# Editing a nanobody against a putative quinol monooxygenase

Target, a putative quinol monooxygenase from Litorimonas (possibly one domain of it): MFMIIGQMTMAKEAMGSYAEDVQSLINDVVKEDGCEYYSLTVQDEEAGLISVTEIWSDEDALNVHLKQPWVQAFNEKYMSHLKSHSLKIYDGDYVRDF

Starting nanobody, numbered sequentially along the chain like the target: QVQLQESGGGLVQAGGSLRLSCAASGISVRLSAAAWYRQTPGKQRERIAIIYLRGRTSYVDSVKGRFTISRDDAKNTMYLQMNSLIPEDTAVYYCNLEHIKNLFLYDFWGRGTQVTVSS

All structures and binding effects here were predicted by computation, and none is an experimental finding.

## Step 1: p.Leu105Lys

After p.Leu105Lys, the binder was predicted to hold the target far more loosely than the baseline, the starting design. Leu105, in CDR3, had packed against the target's helical Asn63, Leu66 and Lys67. The lysine variant could not be placed reliably, so its contacts were unknown. A positive charge probably suited neither the hydrophobic Leu66 nor the positive Lys67. The edit was dropped.

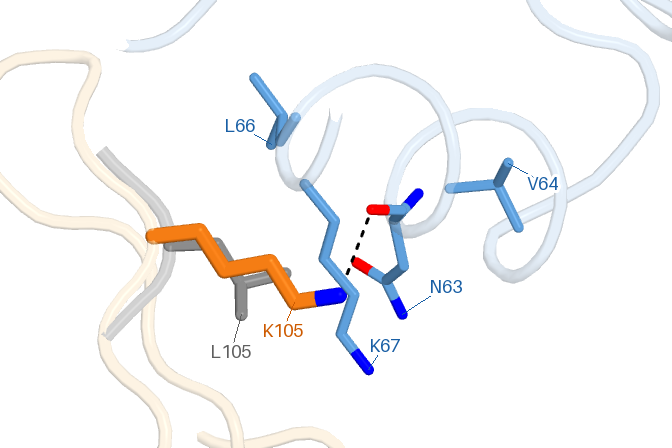
Close-up of p.Leu105Lys, with the old side chain gray, the new one orange, and target Asn63, Val64, Leu66 and Lys67 blue. The close-ups each come from a single predicted structure, whose polar contacts are dashed; some don't hold up in repeat predictions, and the text doesn't count them.

## Step 2: p.Phe104Gln

Calculations indicated that p.Phe104Gln was roughly neutral toward complex formation. The CDR3 phenylalanine had rested on the target's helical Asn75, Glu76 and Met79, and glutamine retained only Met79. The ring's broader contact apparently contributed little, but the baseline kept Phe104.

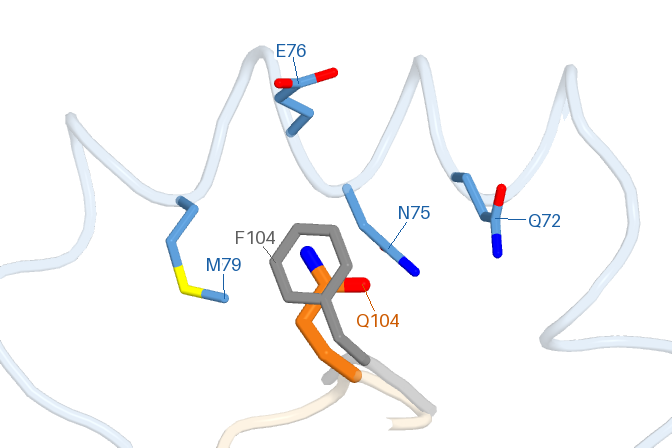
The p.Phe104Gln edit with target Gln72, Asn75, Glu76 and Met79.

## Step 3: p.Tyr52Arg

In the prediction, p.Tyr52Arg appeared to have little effect on binding. Tyr52, in CDR2, had lain against the target's acidic helix residues Glu59 and Asp60. Arginine still packed on Glu59 and formed a salt bridge with Asp60. The charge pairing may only have compensated for the lost ring, and the baseline was unchanged.

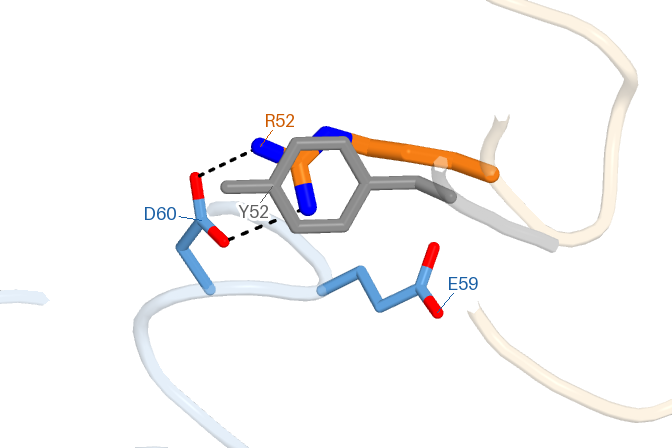
The p.Tyr52Arg edit beside target Glu59 and Asp60.

## Step 4: p.Asn102Phe/p.Leu105Ile

When p.Asn102Phe/p.Leu105Ile went into CDR3, predicted affinity rose. Asn102 had touched the target's Met79 and His85. Phenylalanine kept these and reached Met8, the loop residue Leu82 and the strand residue Leu87, a largely hydrophobic patch well suited to a ring. Ile105 kept leucine's partners, target Asn63, Leu66 and Lys67. Elsewhere, binder Arg54 stopped packing on target Asp91, and binder Leu103 on Met79.

The wider packing at position 102 was a plausible explanation, although neither edit was tested alone. Both entered the baseline.

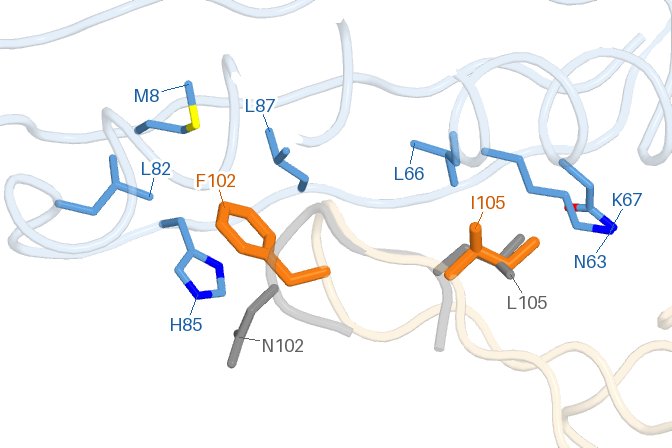
The p.Asn102Phe/p.Leu105Ile edits among target Met8, Asn63, Leu66, Lys67, Leu82, His85 and Leu87.

## Step 5: p.Leu53Asn/p.Ile105Met

Against the target, the p.Leu53Asn/p.Ile105Met form performed worse than the baseline in the calculations. In CDR2, Asn53 preserved leucine's backbone hydrogen bond to target Glu59, while neighboring Arg54 shifted from target Phe2 to Asp91. Met105 still touched the target's Asn63 and Lys67 but lost Leu66. Giving up that hydrophobic contact may have been costly, though the edits could not be separated. Neither was kept.

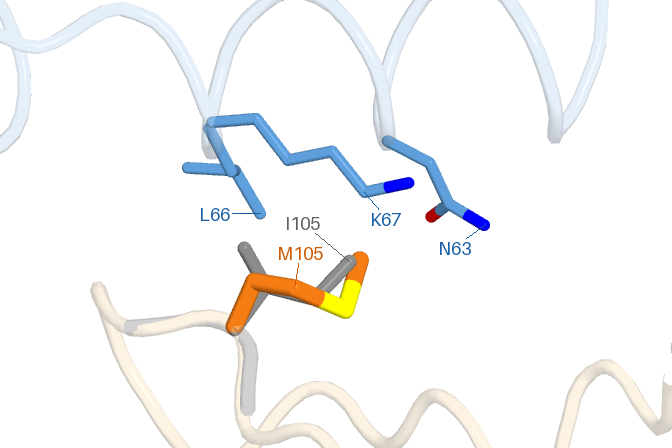
The p.Ile105Met edit with target Asn63, Leu66 and Lys67.

## Step 6: p.Ala33Asn/p.Tyr52Arg

With p.Ala33Asn/p.Tyr52Arg, the modelled binder held the target more tightly than the baseline did. Ala33, in CDR1, had only grazed the target's Glu59 and Asn63, whereas asparagine hydrogen-bonded to Glu59. Arg52 replaced tyrosine's packing on Glu59 and Asp60 with salt bridges to both, while still resting on Glu59. Binder Leu53 lost its backbone bond to Glu59, and binder Arg54 and Ile100 left target Phe2 and Leu62, respectively.

Arginine alone had been neutral on an earlier baseline, so the gain may have come from Asn33 or from the pair converging on Glu59. Both were carried forward.

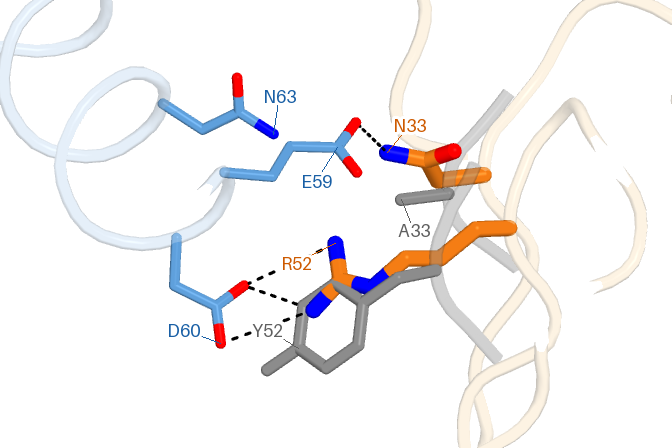
The p.Ala33Asn/p.Tyr52Arg edits facing target Glu59, Asp60 and Asn63.

## Step 7: p.Arg52His

Calculations indicated that p.Arg52His disfavored complex formation. Histidine packed against target Glu59 and hydrogen-bonded to it, but arginine's salt bridges to Glu59 and Asp60 disappeared. Shorter and mostly uncharged at neutral pH, histidine probably could not span this acidic pair as arginine had. Arg52 stayed.

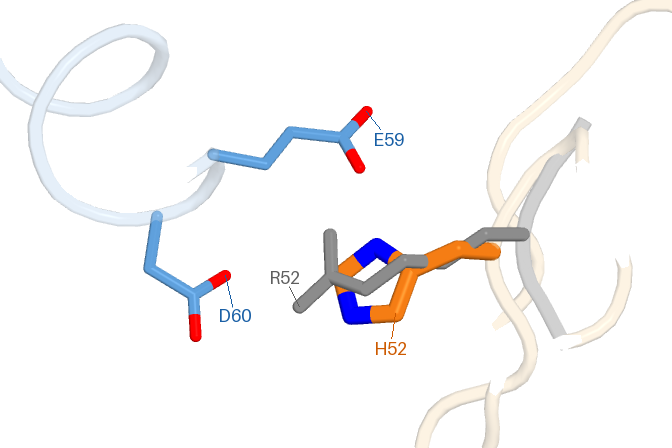
The p.Arg52His edit beside target Glu59 and Asp60.

## Step 8: p.Phe104Met

The edit p.Phe104Met appeared to leave predicted binding about the same. Methionine kept phenylalanine's contacts with target Glu76 and Met79 and exchanged Asn75 for Gln72. Binder Ile105 gained a backbone hydrogen bond to Gln72, while binder Phe102 lost its contact with Met79. As in step 2, position 104 seemed not to need a ring. The baseline retained phenylalanine.

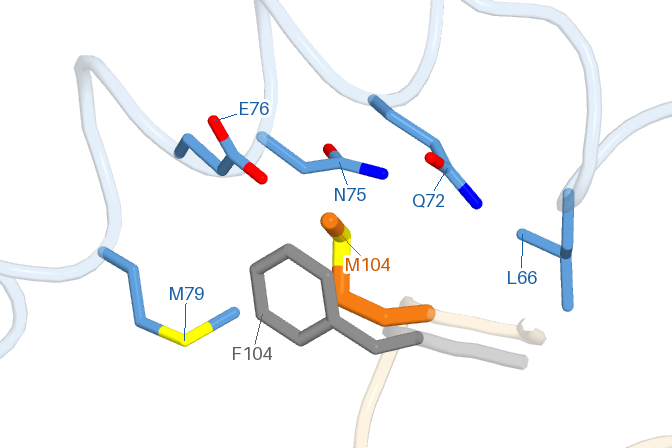
The p.Phe104Met edit with target Leu66, Gln72, Asn75, Glu76 and Met79.

## Step 9: p.Arg56Phe

When p.Arg56Phe was put into CDR2, computed affinity held about level. Arginine had merely brushed target Asp91, and phenylalanine found no lasting partner. The position probably lay too far toward the edge of the interface for either charge or bulk to matter much. The edit was not adopted.

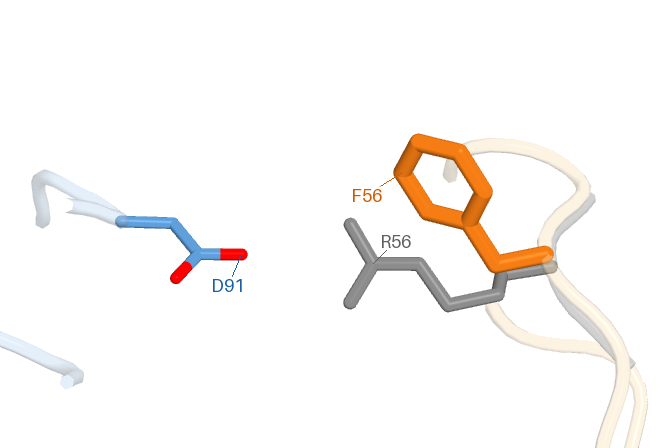
The p.Arg56Phe edit and target Asp91.

## Step 10: p.Asn33His/p.Arg54Ser

The p.Asn33His/p.Arg54Ser form was predicted to perform worse against the target than the baseline. Asn33 had hydrogen-bonded to target Glu59, whereas histidine packed on it and bonded to Asp60 instead. Binder Arg52 lost its packing and salt bridge with Glu59, although binder Leu53 gained contacts with Phe2 and Glu59, including a backbone bond to the latter. Ser54, like arginine, scarcely reached target Asp91.

The bulkier histidine may have disturbed the arrangement around Glu59, but a cost from serine could not be excluded. Both edits were dropped.

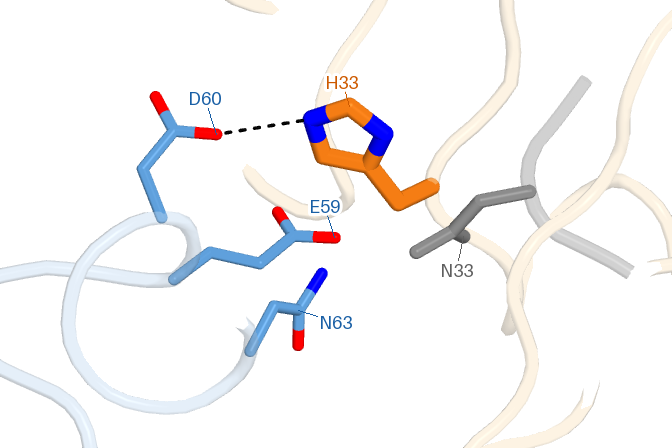
The p.Asn33His edit with target Glu59, Asp60 and Asn63.

## Step 11: p.Leu103Ile

After p.Leu103Ile, the binder was expected to grip the target more tightly than the baseline did. This CDR3 position still packed on target Asn75 but lost its backbone hydrogen bond there, while binder Ile105 gained one to target Gln72. Isoleucine branches closer to the backbone and may have favored a better-fitting loop shape. The exchange of bonds did not itself explain the gain, as the Gln72 bond had also appeared in neutral step 8. Ile103 joined the baseline.

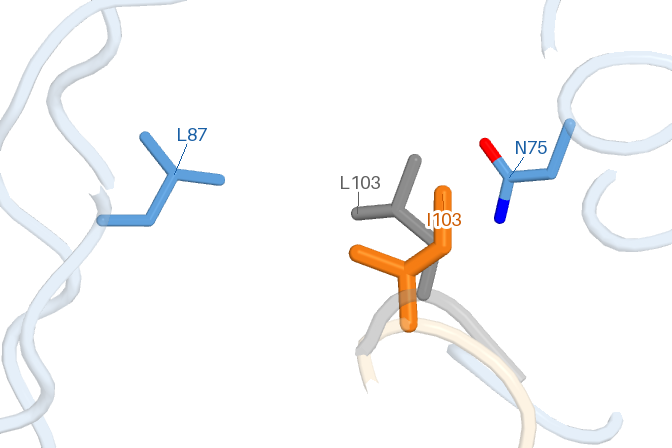
The p.Leu103Ile edit with target Asn75 and Leu87.

## Step 12: p.Glu98Arg/p.Ile103Leu

Calculations indicated that p.Glu98Arg/p.Ile103Leu strongly disfavored complex formation. Glu98, in CDR3, had hydrogen-bonded to target Asn63 and formed a closely packed salt bridge with Lys67. Arginine instead placed a positive charge near that lysine. Leu103 still touched target Asn75. Binder Phe102 gained contact with Met8, but binder Arg52 and Asp107 stopped packing on Glu59 and Lys67, respectively, and Ile105 lost its bond to Gln72.

Restoring leucine undid the preceding gain, and charge repulsion probably deepened the loss. Neither edit was kept.

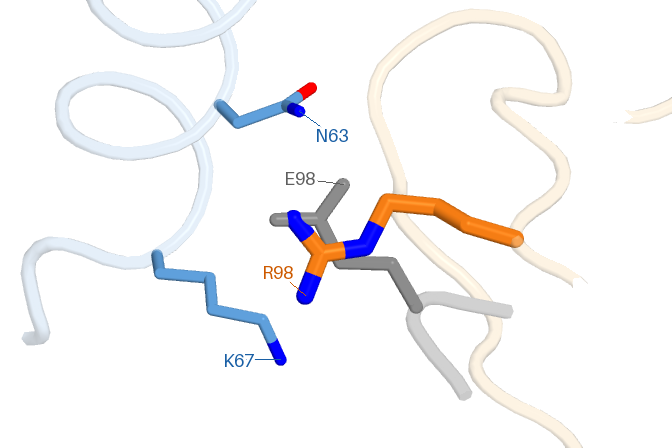
The p.Glu98Arg edit facing target Asn63 and Lys67.

## Step 13: p.Glu98Tyr

In the model, p.Glu98Tyr appeared to impair binding severely. Tyrosine hydrogen-bonded to target Asn63 and packed against it, but lost glutamate's salt bridge and packing with Lys67. Binder Ile100 gained contact with target Leu66, and CDR3 traded its backbone bond to Gln72 for one from Ile103 to Asn75. Since even a neutral replacement was costly, the acid itself probably mattered. Glu98 stayed.

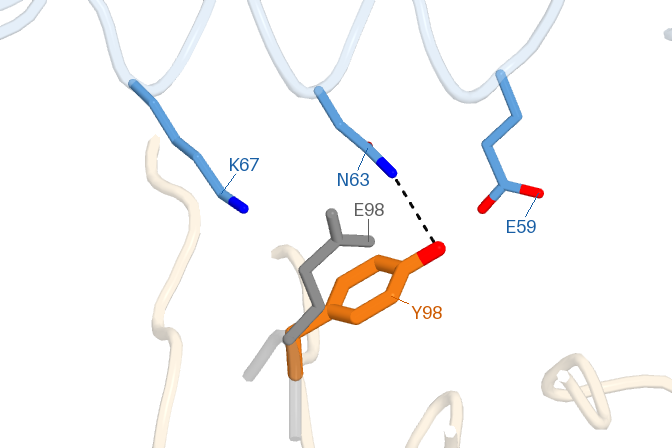
The p.Glu98Tyr edit with target Glu59, Asn63 and Lys67.

## Step 14: p.Ile105Asp

When p.Ile105Asp was introduced, predicted affinity fell steeply. Aspartate kept isoleucine's contacts with target Leu66 and Lys67 and the backbone bond to Gln72, but lost Asn63. Binder Ile103 gained a backbone bond to target Asn75. Despite lying beside Lys67, the acid formed no salt bridge. Taken with step 1, this suggested that either charge was costly to bury against Leu66. Ile105 was retained.

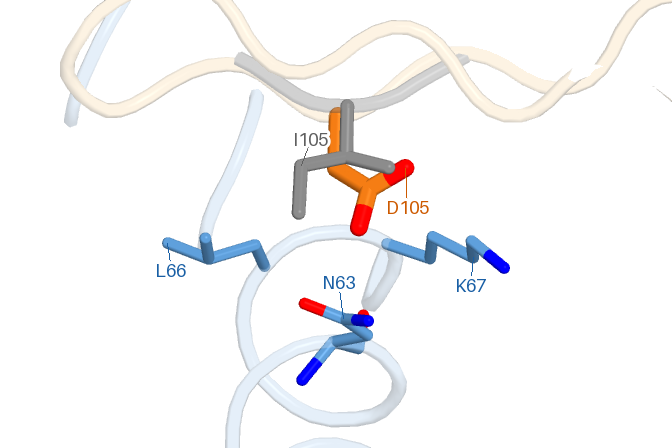
The p.Ile105Asp edit against target Asn63, Leu66 and Lys67.

## Step 15: p.Asn33Ser/p.Phe102Ile

Against the target, the modelled p.Asn33Ser/p.Phe102Ile form performed far worse than the baseline. Asn33 had bonded to target Glu59, and Phe102 had covered Met79, Leu82, His85 and Leu87. No dependable binding arrangement emerged, leaving the new contacts unknown. The smaller side chains may have fallen short of their partners, but the loss could not be assigned to either. Both edits were dropped.

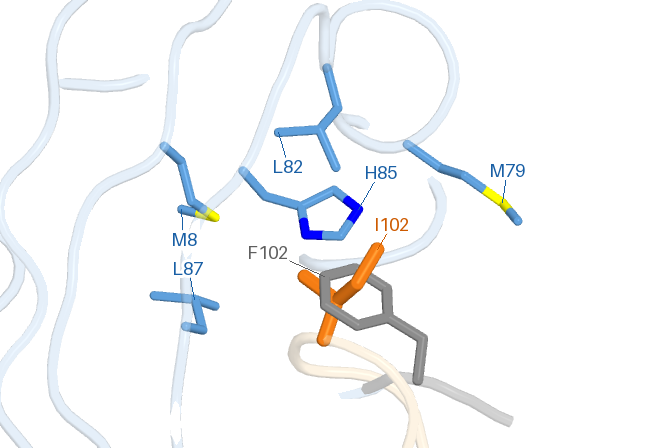
The p.Phe102Ile edit with target Met8, Met79, Leu82, His85 and Leu87.

## Step 16: p.Glu98Asp/p.Ile103Val

With p.Glu98Asp/p.Ile103Val, the binder was predicted to hold the target more loosely than the baseline did. Each edit removed a carbon. Asp98 kept the salt bridge to target Lys67 but lost glutamate's packing there and its hydrogen bond to Asn63. Val103 still touched target Asn75. Binder Asp107 lost its own salt bridge to Lys67, and Ile105 its bond to Gln72.

Keeping the acid may explain why the loss was milder than in steps 12 and 13, though valine's share was unknown. The baseline was unchanged.

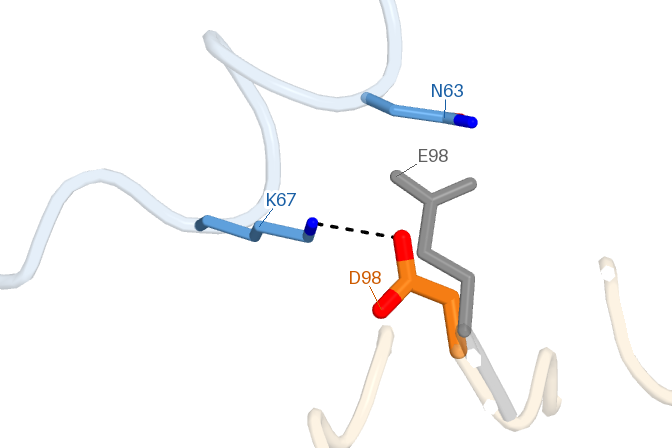
The p.Glu98Asp edit beside target Asn63 and Lys67.

## Step 17: p.Asp107Ser

Calculations indicated that p.Asp107Ser greatly disfavored complex formation. Asp107, in CDR3, had packed on target Lys67 and formed a salt bridge with it, whereas serine made no persistent contact. Binder Glu98 also lost its bond to Asn63 and its packing on Lys67, and Ile105 lost its bond to Gln72. The aspartate therefore seemed to steady neighboring contacts as well as pairing with the lysine. It stayed in the baseline.

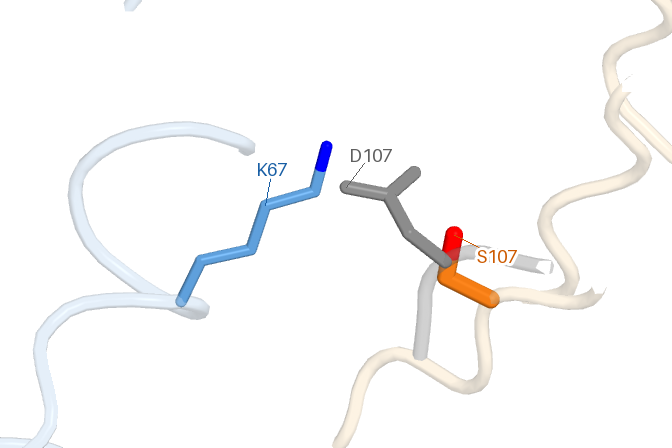
The p.Asp107Ser edit and target Lys67.

## Step 18: p.Asn33Gly/p.Tyr106Trp

The pair p.Asn33Gly/p.Tyr106Trp appeared to impair predicted binding sharply. Glycine lost asparagine's hydrogen bond and hardly reached target Glu59. In CDR3, Tyr106 had skimmed target Gln72, and tryptophan made no stable contact. Binder Ile100 and Phe102 gained contacts with Leu66 and Met8, respectively, but Asp107 stopped packing on Lys67, and the loop's backbone bonding shifted from Gln72 to Asn75.

The missing Glu59 bond, a loop disturbed by tryptophan, or both could have been responsible. Neither edit was kept.

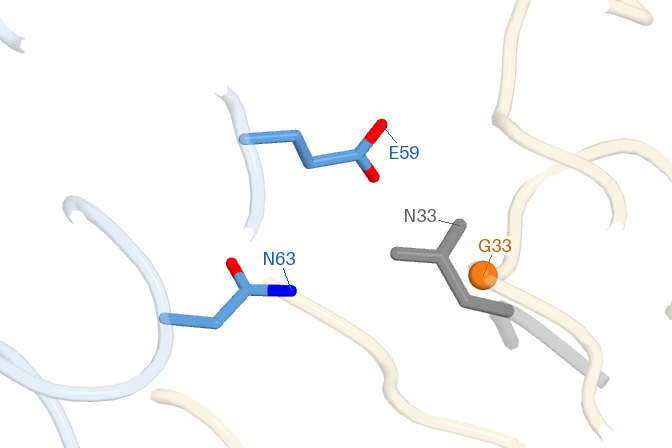
The p.Asn33Gly edit with target Glu59 and Asn63.

## The final design

The best design was the baseline from step 11, carrying p.Ala33Asn/p.Tyr52Arg/p.Asn102Phe/p.Leu103Ile/p.Leu105Ile. It was predicted to bind far better than the starting nanobody, with a confidently modelled interface.

Final sequence: QVQLQESGGGLVQAGGSLRLSCAASGISVRLSNAAWYRQTPGKQRERIAIIRLRGRTSYVDSVKGRFTISRDDAKNTMYLQMNSLIPEDTAVYYCNLEHIKFIFIYDFWGRGTQVTVSS

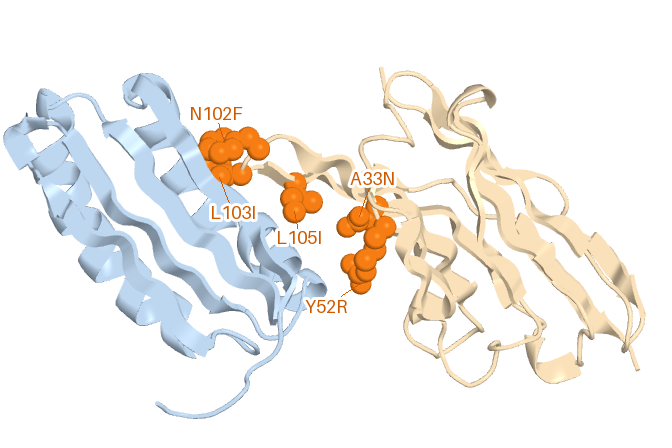
The whole final complex, with the target pale blue, the binder pale orange, and side chains that differ from the start as orange spheres.

## What this target wants from a binder

The predictions favored charge pairing along the target's helical surface. Its Lys67 was best served by acids at binder positions 98 and 107, with Glu98 long enough to reach Asn63 as well. Its Glu59 and Asp60 suited Arg52 combined with the compact hydrogen-bond donor Asn33, while the unedited framework residue Arg47 also paired with Asp60.

Elsewhere, they favored hydrophobic CDR3 side chains of particular shapes: the ring of Phe102 over target Met79, Leu82, His85 and Leu87, isoleucine rather than leucine at 103 beside Asn75, and isoleucine at 105 against Leu66. The preferences at 33 and 102, and for isoleucine over leucine at 105, rested on paired edits and were less certain. Binder positions 56 and 104 tolerated the replacements tried.

The predictions argued against either charge at binder position 105, removing the acid at 98 or 107, and histidine at 52. More tentatively, they disfavored replacing Asn33 or shrinking Phe102.